Side-chain swaps in a nanobody against the response regulator PleD

Target, PleD from Chloroflexota (possibly a single domain of it): MTPISDWRVLVIEDEADSMEVVKELFEHHQVSCWAVGTAEEALAMIAEVQPNLFVVDLALPGMDGWGFLKTIKDDPNTAHIPAVAVTAYHSANVARQAIDAGFRAYFPKPLDTMSFVRELSRMLG

Starting nanobody: QVQLVESGGGLVQAGGSLRLSCAASGFTSGPLVSAWYRQAPGKEREWVAAILLSDGSTKYADSVKGRFTISRDNAKNTVYLQMNSLKPEDTAVYYCYVYSDREYWGQGTQVTVSA

The site centred on the target's helical stretch from Glu40 to Glu48, with Thr38, Met63, Thr71 and Asp75 nearby. The nanobody met it with all three CDR loops and with framework residues Tyr37, Trp47 and Trp105. Numbering runs sequentially along each chain and follows no antibody scheme. Nothing was measured at the bench: all structures and binding outcomes were computed.

1. Serine in place of the binder's Tyr97 was flagged as probably binding far more loosely than the starting design. This CDR3 tyrosine had packed against target Leu43 and Ala44 and hydrogen-bonded to the Leu43 backbone. The mutant could not be placed reliably on the target. Serine keeps a hydroxyl, but presumably lacked the reach and bulk to serve here.

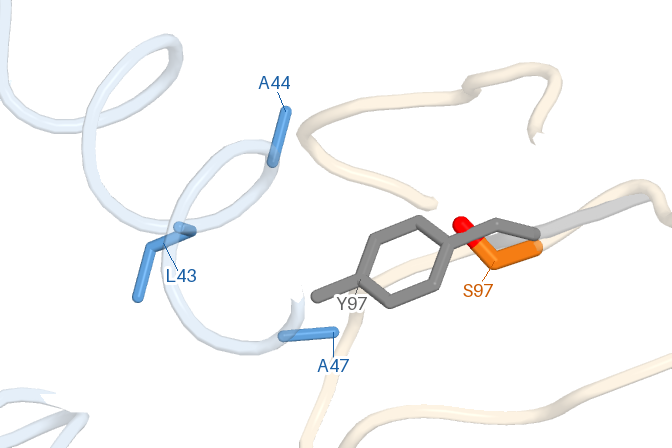
Serine in place of Tyr97, overlaid on the earlier pose near target Leu43, Ala44 and Ala47, with the old side chain gray, the new one orange and target residues blue. Here and below, any dashes link polar atoms that lie close in one sampled model; the description keeps to bonds found in a majority of the models.

2. Tyrosine in place of Leu32, in CDR1 of the starting design, left predicted binding about where it was. Leucine had rested on target Met63, and the larger ring reached Leu43 as well. The added contact brought no evident benefit, so the swap was not kept.

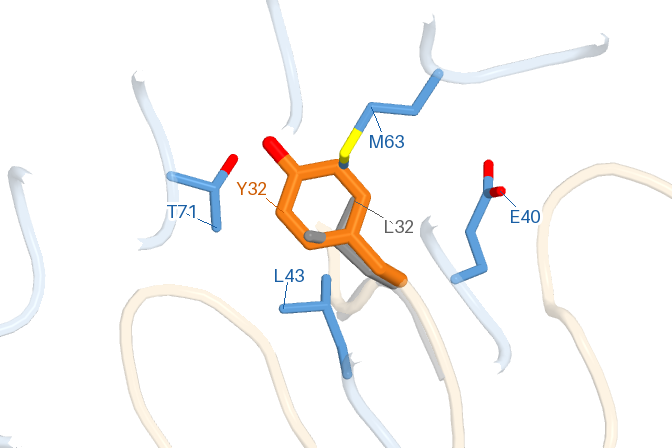
Tyrosine in place of Leu32, with target Glu40, Leu43, Met63 and Thr71.

3. Aspartate in place of Ala35 and asparagine in place of Tyr97, compared with the starting design, were predicted to reduce affinity greatly. Binder Ala35, in CDR1, had only grazed target Ala44, and the mutant had no dependable bound structure. A charge beside that nonpolar residue may have been costly, but losing the tyrosine could have been enough.

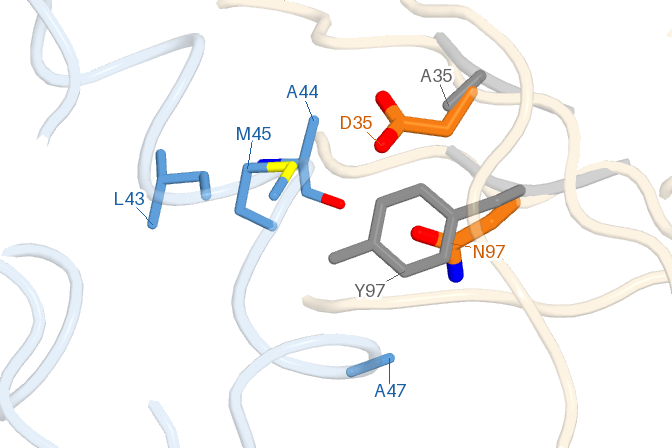
Aspartate in place of Ala35 and asparagine in place of Tyr97, overlaid on the earlier pose near target Leu43, Ala44, Met45 and Ala47.

4. For the mutant with glycine in place of Leu52 and tryptophan in place of Tyr99, the modelled interface bound far worse than the starting one. Leu52 in CDR2 had lain against target Thr38 and Glu40, while Tyr99 in CDR3 had packed on Leu43 and Thr71 and hydrogen-bonded to Asp75. No convincing pose emerged. Glycine removes a side chain and tryptophan trades the hydroxyl for a bulkier ring, so either could have been responsible.

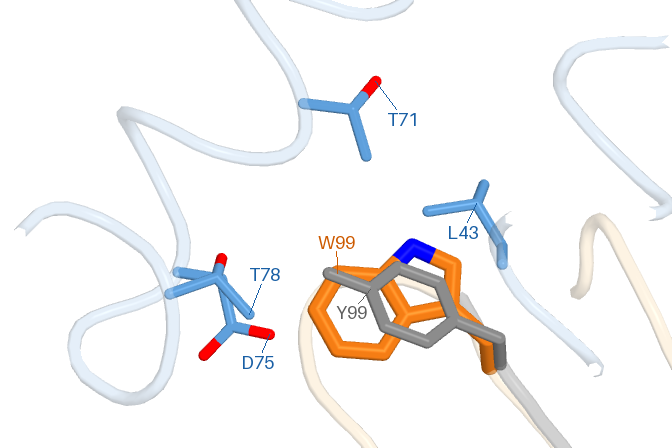
Tryptophan in place of Tyr99, overlaid on the earlier pose near target Leu43, Thr71, Asp75 and Thr78.

5. Glutamine in place of Glu103 was flagged as probably binding more tightly than the starting design. The CDR3 glutamate had just brushed target Ala47 and Asp75. Glutamine touched these and Ile46 only lightly, while the neighbouring binder Arg102 gained packing on target Pro76. Removing a negative charge near Asp75 plausibly eased repulsion and let the loop settle. This mutant became the best design so far.

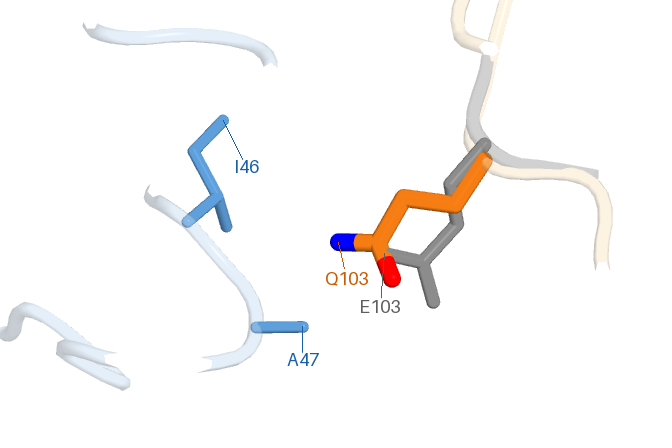
Glutamine in place of Glu103, with target Ile46 and Ala47.

6. Methionine in place of Leu52 and asparagine in place of Ser54, when put into the best design so far, left computed binding essentially unchanged. Methionine held on to target Glu40 but not Thr38, and asparagine skimmed Glu40 as serine had. The Thr38 contact therefore looked dispensable. Neither swap was carried forward.

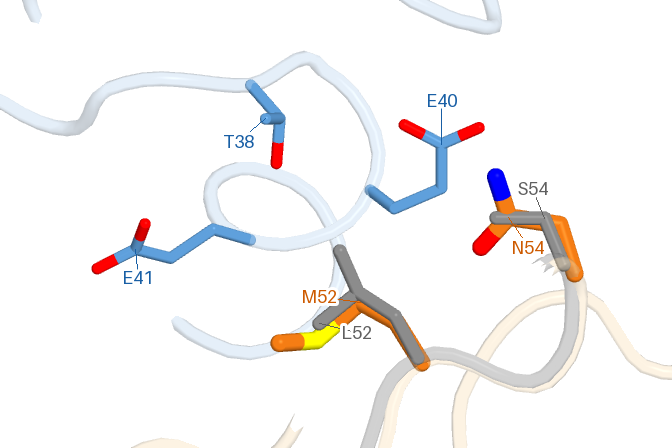
Methionine in place of Leu52 and asparagine in place of Ser54, with target Thr38, Glu40 and Glu41.

7. Leucine in place of Tyr97, compared with the best design so far, was predicted to reduce affinity sharply. The tyrosine had been packing on target Ala44 and bonding to the Leu43 backbone, whereas the mutant's position was uncertain. Leucine's side chain cannot hydrogen-bond, and hydrophobic bulk alone was apparently insufficient.

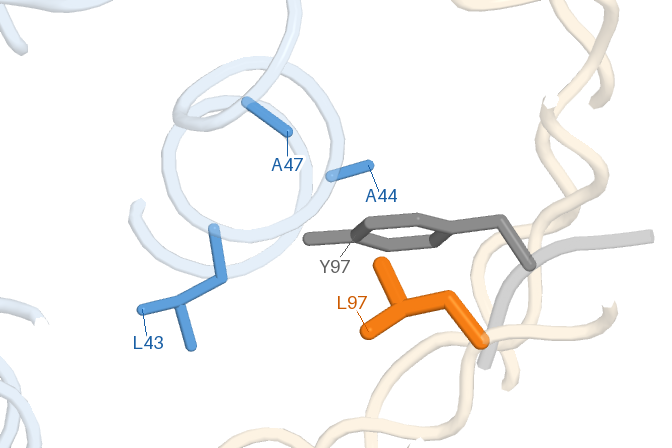
Leucine in place of Tyr97, with target Leu43, Ala44 and Ala47.

8. With aspartate in place of Ala35 and isoleucine in place of Tyr97, the interface was expected to bind far worse than in the best design so far. No trustworthy complex was obtained. The light touch of binder Ala35 on target Ala44 was again altered together with the tyrosine's packing and backbone bond, so the aspartate's own effect stayed unknown.

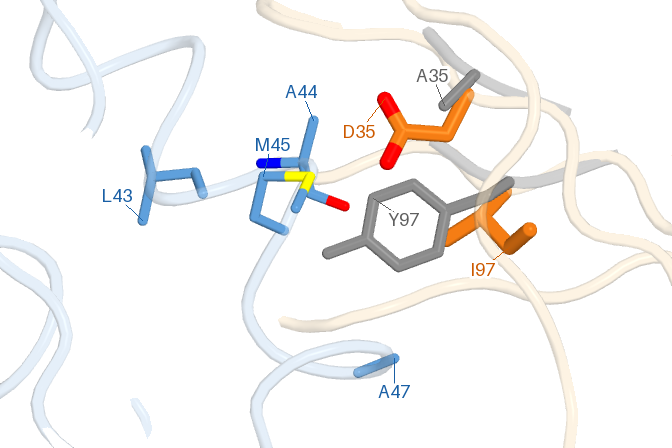
Aspartate in place of Ala35 and isoleucine in place of Tyr97, overlaid on the earlier pose near target Leu43, Ala44, Met45 and Ala47.

9. Histidine in place of Tyr99 was flagged as probably much looser in binding than the best design so far. It kept the packing on target Leu43 and a hydrogen bond to Asp75, but lost Thr71. Elsewhere, binder Arg102 and the Gln103 backbone gained contacts with Asp75, and binder Leu52 left Thr38. The smaller, more polar ring may have filled the space between Leu43 and Thr71 poorly, though the contacts did not fully explain so large a drop.

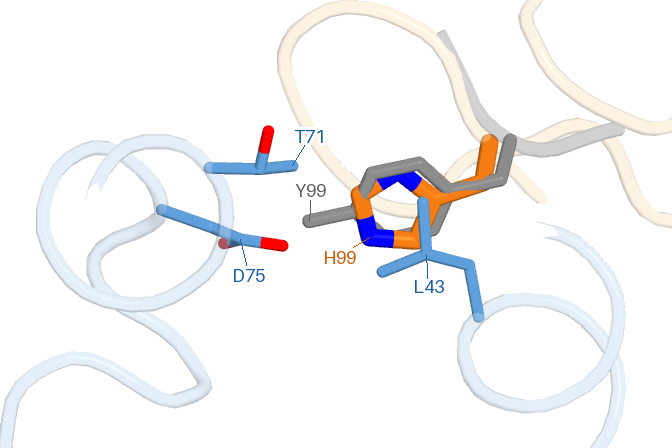
Histidine in place of Tyr99, with target Leu43, Thr71 and Asp75.

10. Isoleucine in place of Tyr97, placed alone in the best design so far, shifted predicted binding very unfavorably. The mutant had no reliable pose, and its branched side chain could not supply the bond to the target's Leu43 backbone. This swap could thus account for the outcome of mutant 8 without the aspartate.

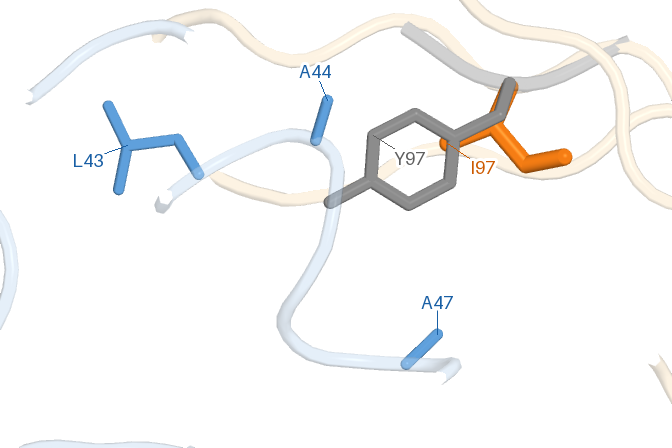
Isoleucine in place of Tyr97, overlaid on the earlier pose near target Leu43, Ala44 and Ala47.

11. Aspartate in place of Leu52 and glycine in place of Arg102, compared with the best design so far, were predicted to weaken affinity greatly. These residues had packed on target Thr38 and Glu40, and on Pro76, respectively. The mutant's placement was unresolved. Aspartate would bring negative charge toward Glu40 and glycine would give up the Pro76 packing, but their effects could not be separated.

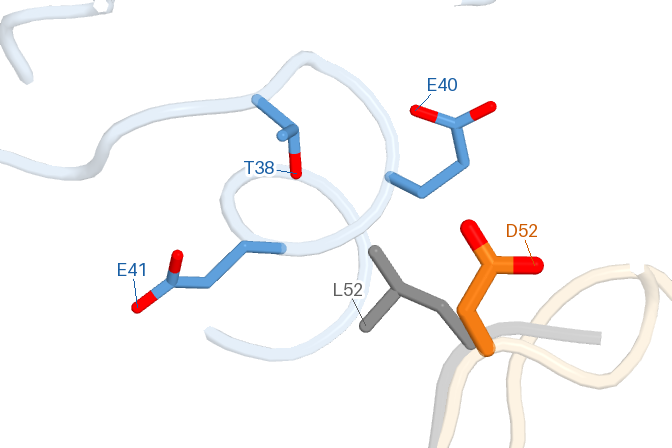
Aspartate in place of Leu52, overlaid on the earlier pose near target Thr38, Glu40 and Glu41.

12. For the mutant with alanine in place of Ser54, the modelled interface bound about as well as in the best design so far. Serine had only grazed target Glu40, and alanine made no lasting contact. This CDR2 hydroxyl seemed to contribute little, and the swap was not kept.

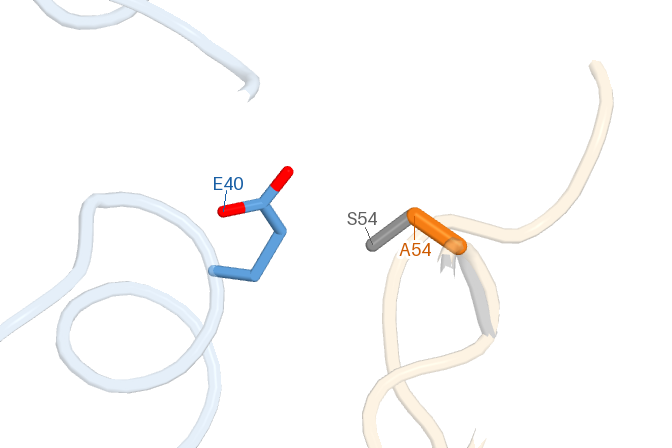
Alanine in place of Ser54, with target Glu40.

13. Isoleucine in place of both Leu32 and Leu52 was flagged as probably binding more tightly than the best design so far. Binder Ile32 kept target Met63 and added Glu40 and Leu43, while Ile52 kept Glu40 and lost Thr38. Branching nearer the backbone may have fitted the helix better. Neither swap was tested alone, and tyrosine at 32 had reached Leu43 without benefit, so the credit belonged to the pair. Both joined Gln103 in the best design so far.

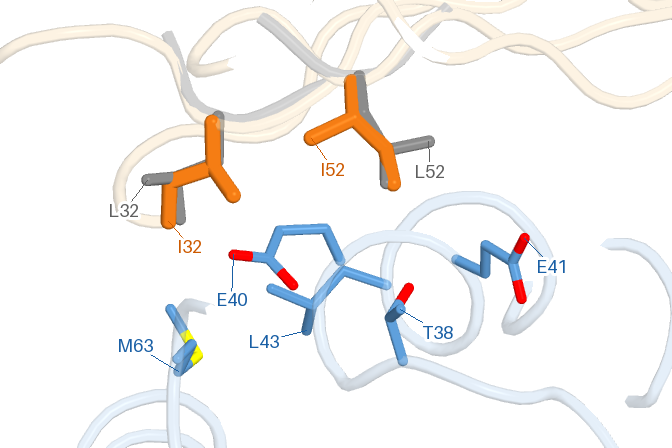
Isoleucine in place of Leu32 and Leu52, with target Thr38, Glu40, Glu41, Leu43 and Met63.

14. Valine in place of Tyr97, when introduced into the best design so far, moved computed binding steeply downward. The tyrosine had still packed on target Leu43 and Ala44 and bonded to the Leu43 backbone, and the mutant found no credible pose. Like the other replacements here, valine presumably could not combine a broad packing face with a far-reaching hydrogen-bond donor.

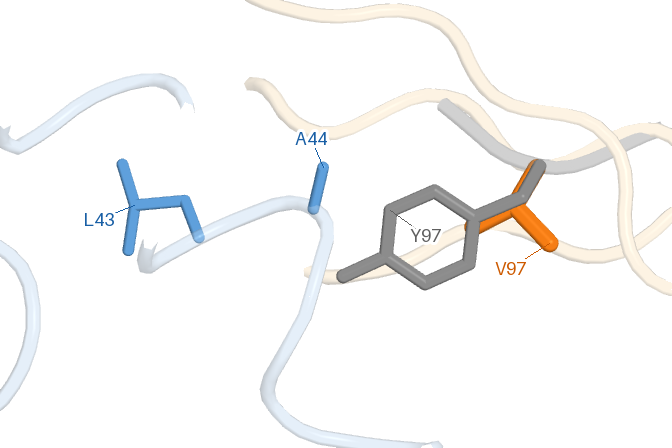
Valine in place of Tyr97, overlaid on the earlier pose near target Leu43 and Ala44.

15. Leucine in place of Tyr99, compared with the best design so far, was predicted to reduce affinity severely. The complex could not be modelled with confidence. Leucine might suit target Leu43, but it offers Asp75 no hydrogen bond and is shorter than the ring that had reached Thr71.

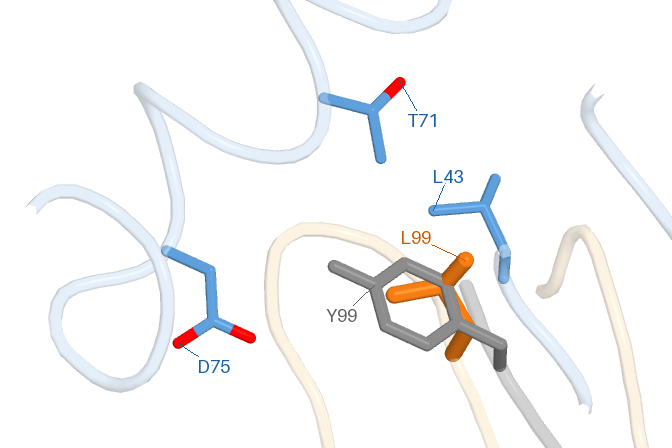
Leucine in place of Tyr99, with target Leu43, Thr71 and Asp75.

16. With glutamine in place of Val33 and phenylalanine in place of Arg102, the interface was expected to bind far worse than in the best design so far. Val33 in CDR1 had sat against target Leu43 and Ala44, and Arg102 against Pro76. The mutant's pose was unreliable. A longer polar side chain may have crowded the nonpolar helix face, or the lost positive charge may have mattered on this acidic surface.

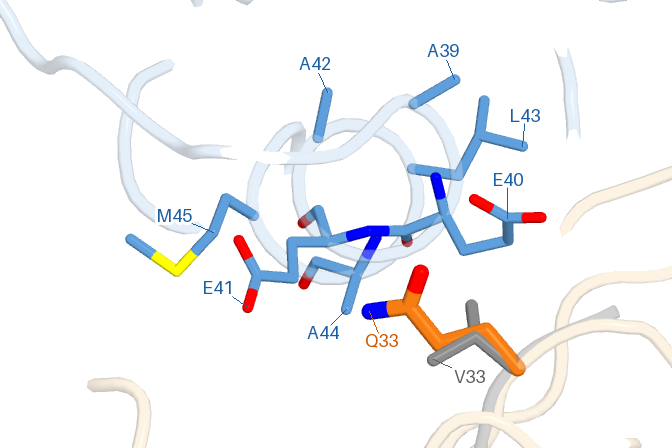
Glutamine in place of Val33, overlaid on the earlier pose beside target Ala39 through Met45.

17. Isoleucine in place of Tyr99 was flagged as probably binding much more loosely than the best design so far. No dependable arrangement replaced the tyrosine's contacts with target Leu43, Thr71 and Asp75. As with leucine, an aliphatic side chain seemed unable to serve a spot that was partly nonpolar and partly charged.

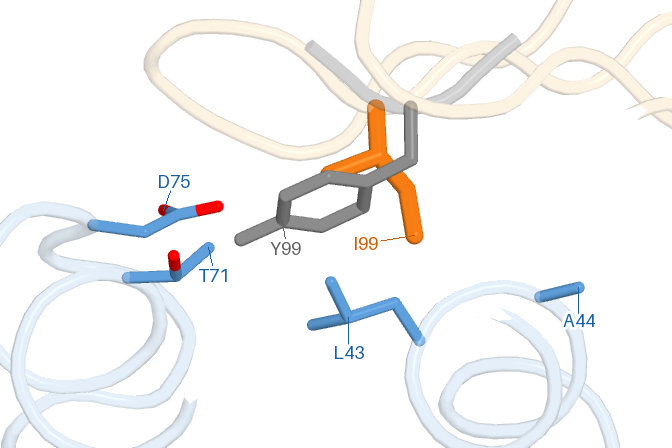
Isoleucine in place of Tyr99, with target Leu43, Ala44, Thr71 and Asp75.

18. Histidine in place of Val33 and glutamine in place of Tyr99, when placed in the best design so far, shifted predicted binding very unfavorably. The mutant could not be positioned with any certainty. Both original residues had packed on target Leu43, and both replacements were more polar. Glutamine could in principle bond to Asp75 but lacks the ring, so the loss could not be pinned on histidine.

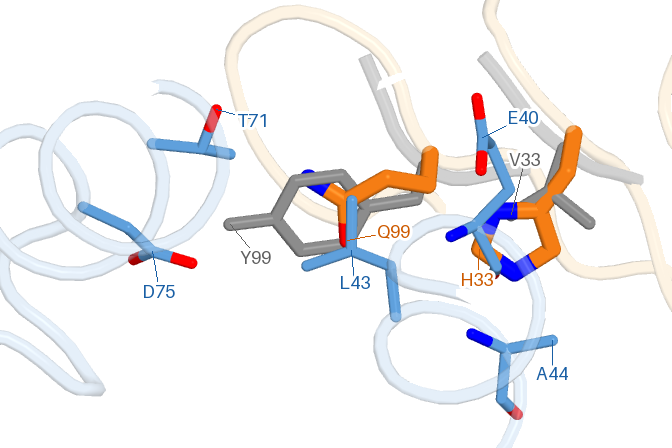
Histidine in place of Val33 and glutamine in place of Tyr99, overlaid on the earlier pose near target Glu40, Leu43, Ala44, Thr71 and Asp75.

Mutant 13, carrying Ile32, Ile52 and Gln103, was the best overall. Its interface was modelled confidently, and it was predicted to bind far better than the starting nanobody.

Final sequence: QVQLVESGGGLVQAGGSLRLSCAASGFTSGPIVSAWYRQAPGKEREWVAAIILSDGSTKYADSVKGRFTISRDNAKNTVYLQMNSLKPEDTAVYYCYVYSDRQYWGQGTQVTVSA

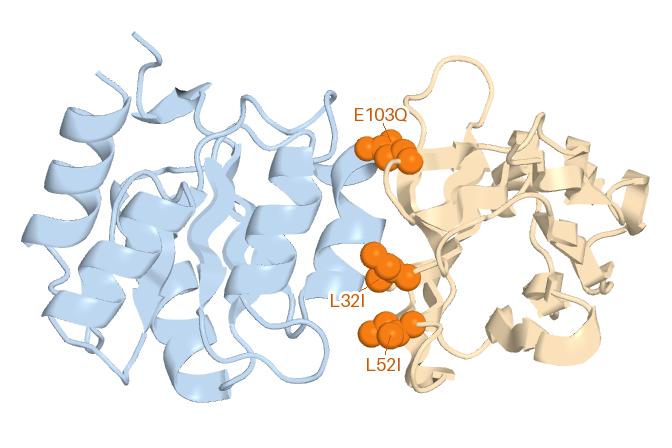
The final complex, with the target pale blue, the binder pale orange and side chains that differ from the start as orange spheres.

The predictions favored a binder that covers target Leu43 and Ala44 with nonpolar surface and hydrogen-bonds around them. Binder positions 97 and 99 both called for tyrosine, the first bonding to the Leu43 backbone and the second to Asp75 while packing on Thr71. Every replacement tried at either came with a large predicted loss. Framework Tyr37, Trp47 and Trp105 together covered the helix from Ala44 to Glu48, but were never varied.

Around this core, the predictions favored isoleucines at binder positions 32 and 52 as a pair, and neutral glutamine over glutamate at 103, near target Asp75. Position 54 tolerated the small changes tried. Val33, Ala35 and Arg102 were changed only in unfavorable double mutants, so keeping them was the cautious choice. The predictions argued most firmly against giving up either CDR3 tyrosine, and more tentatively against placing negative charge beside this acidic site.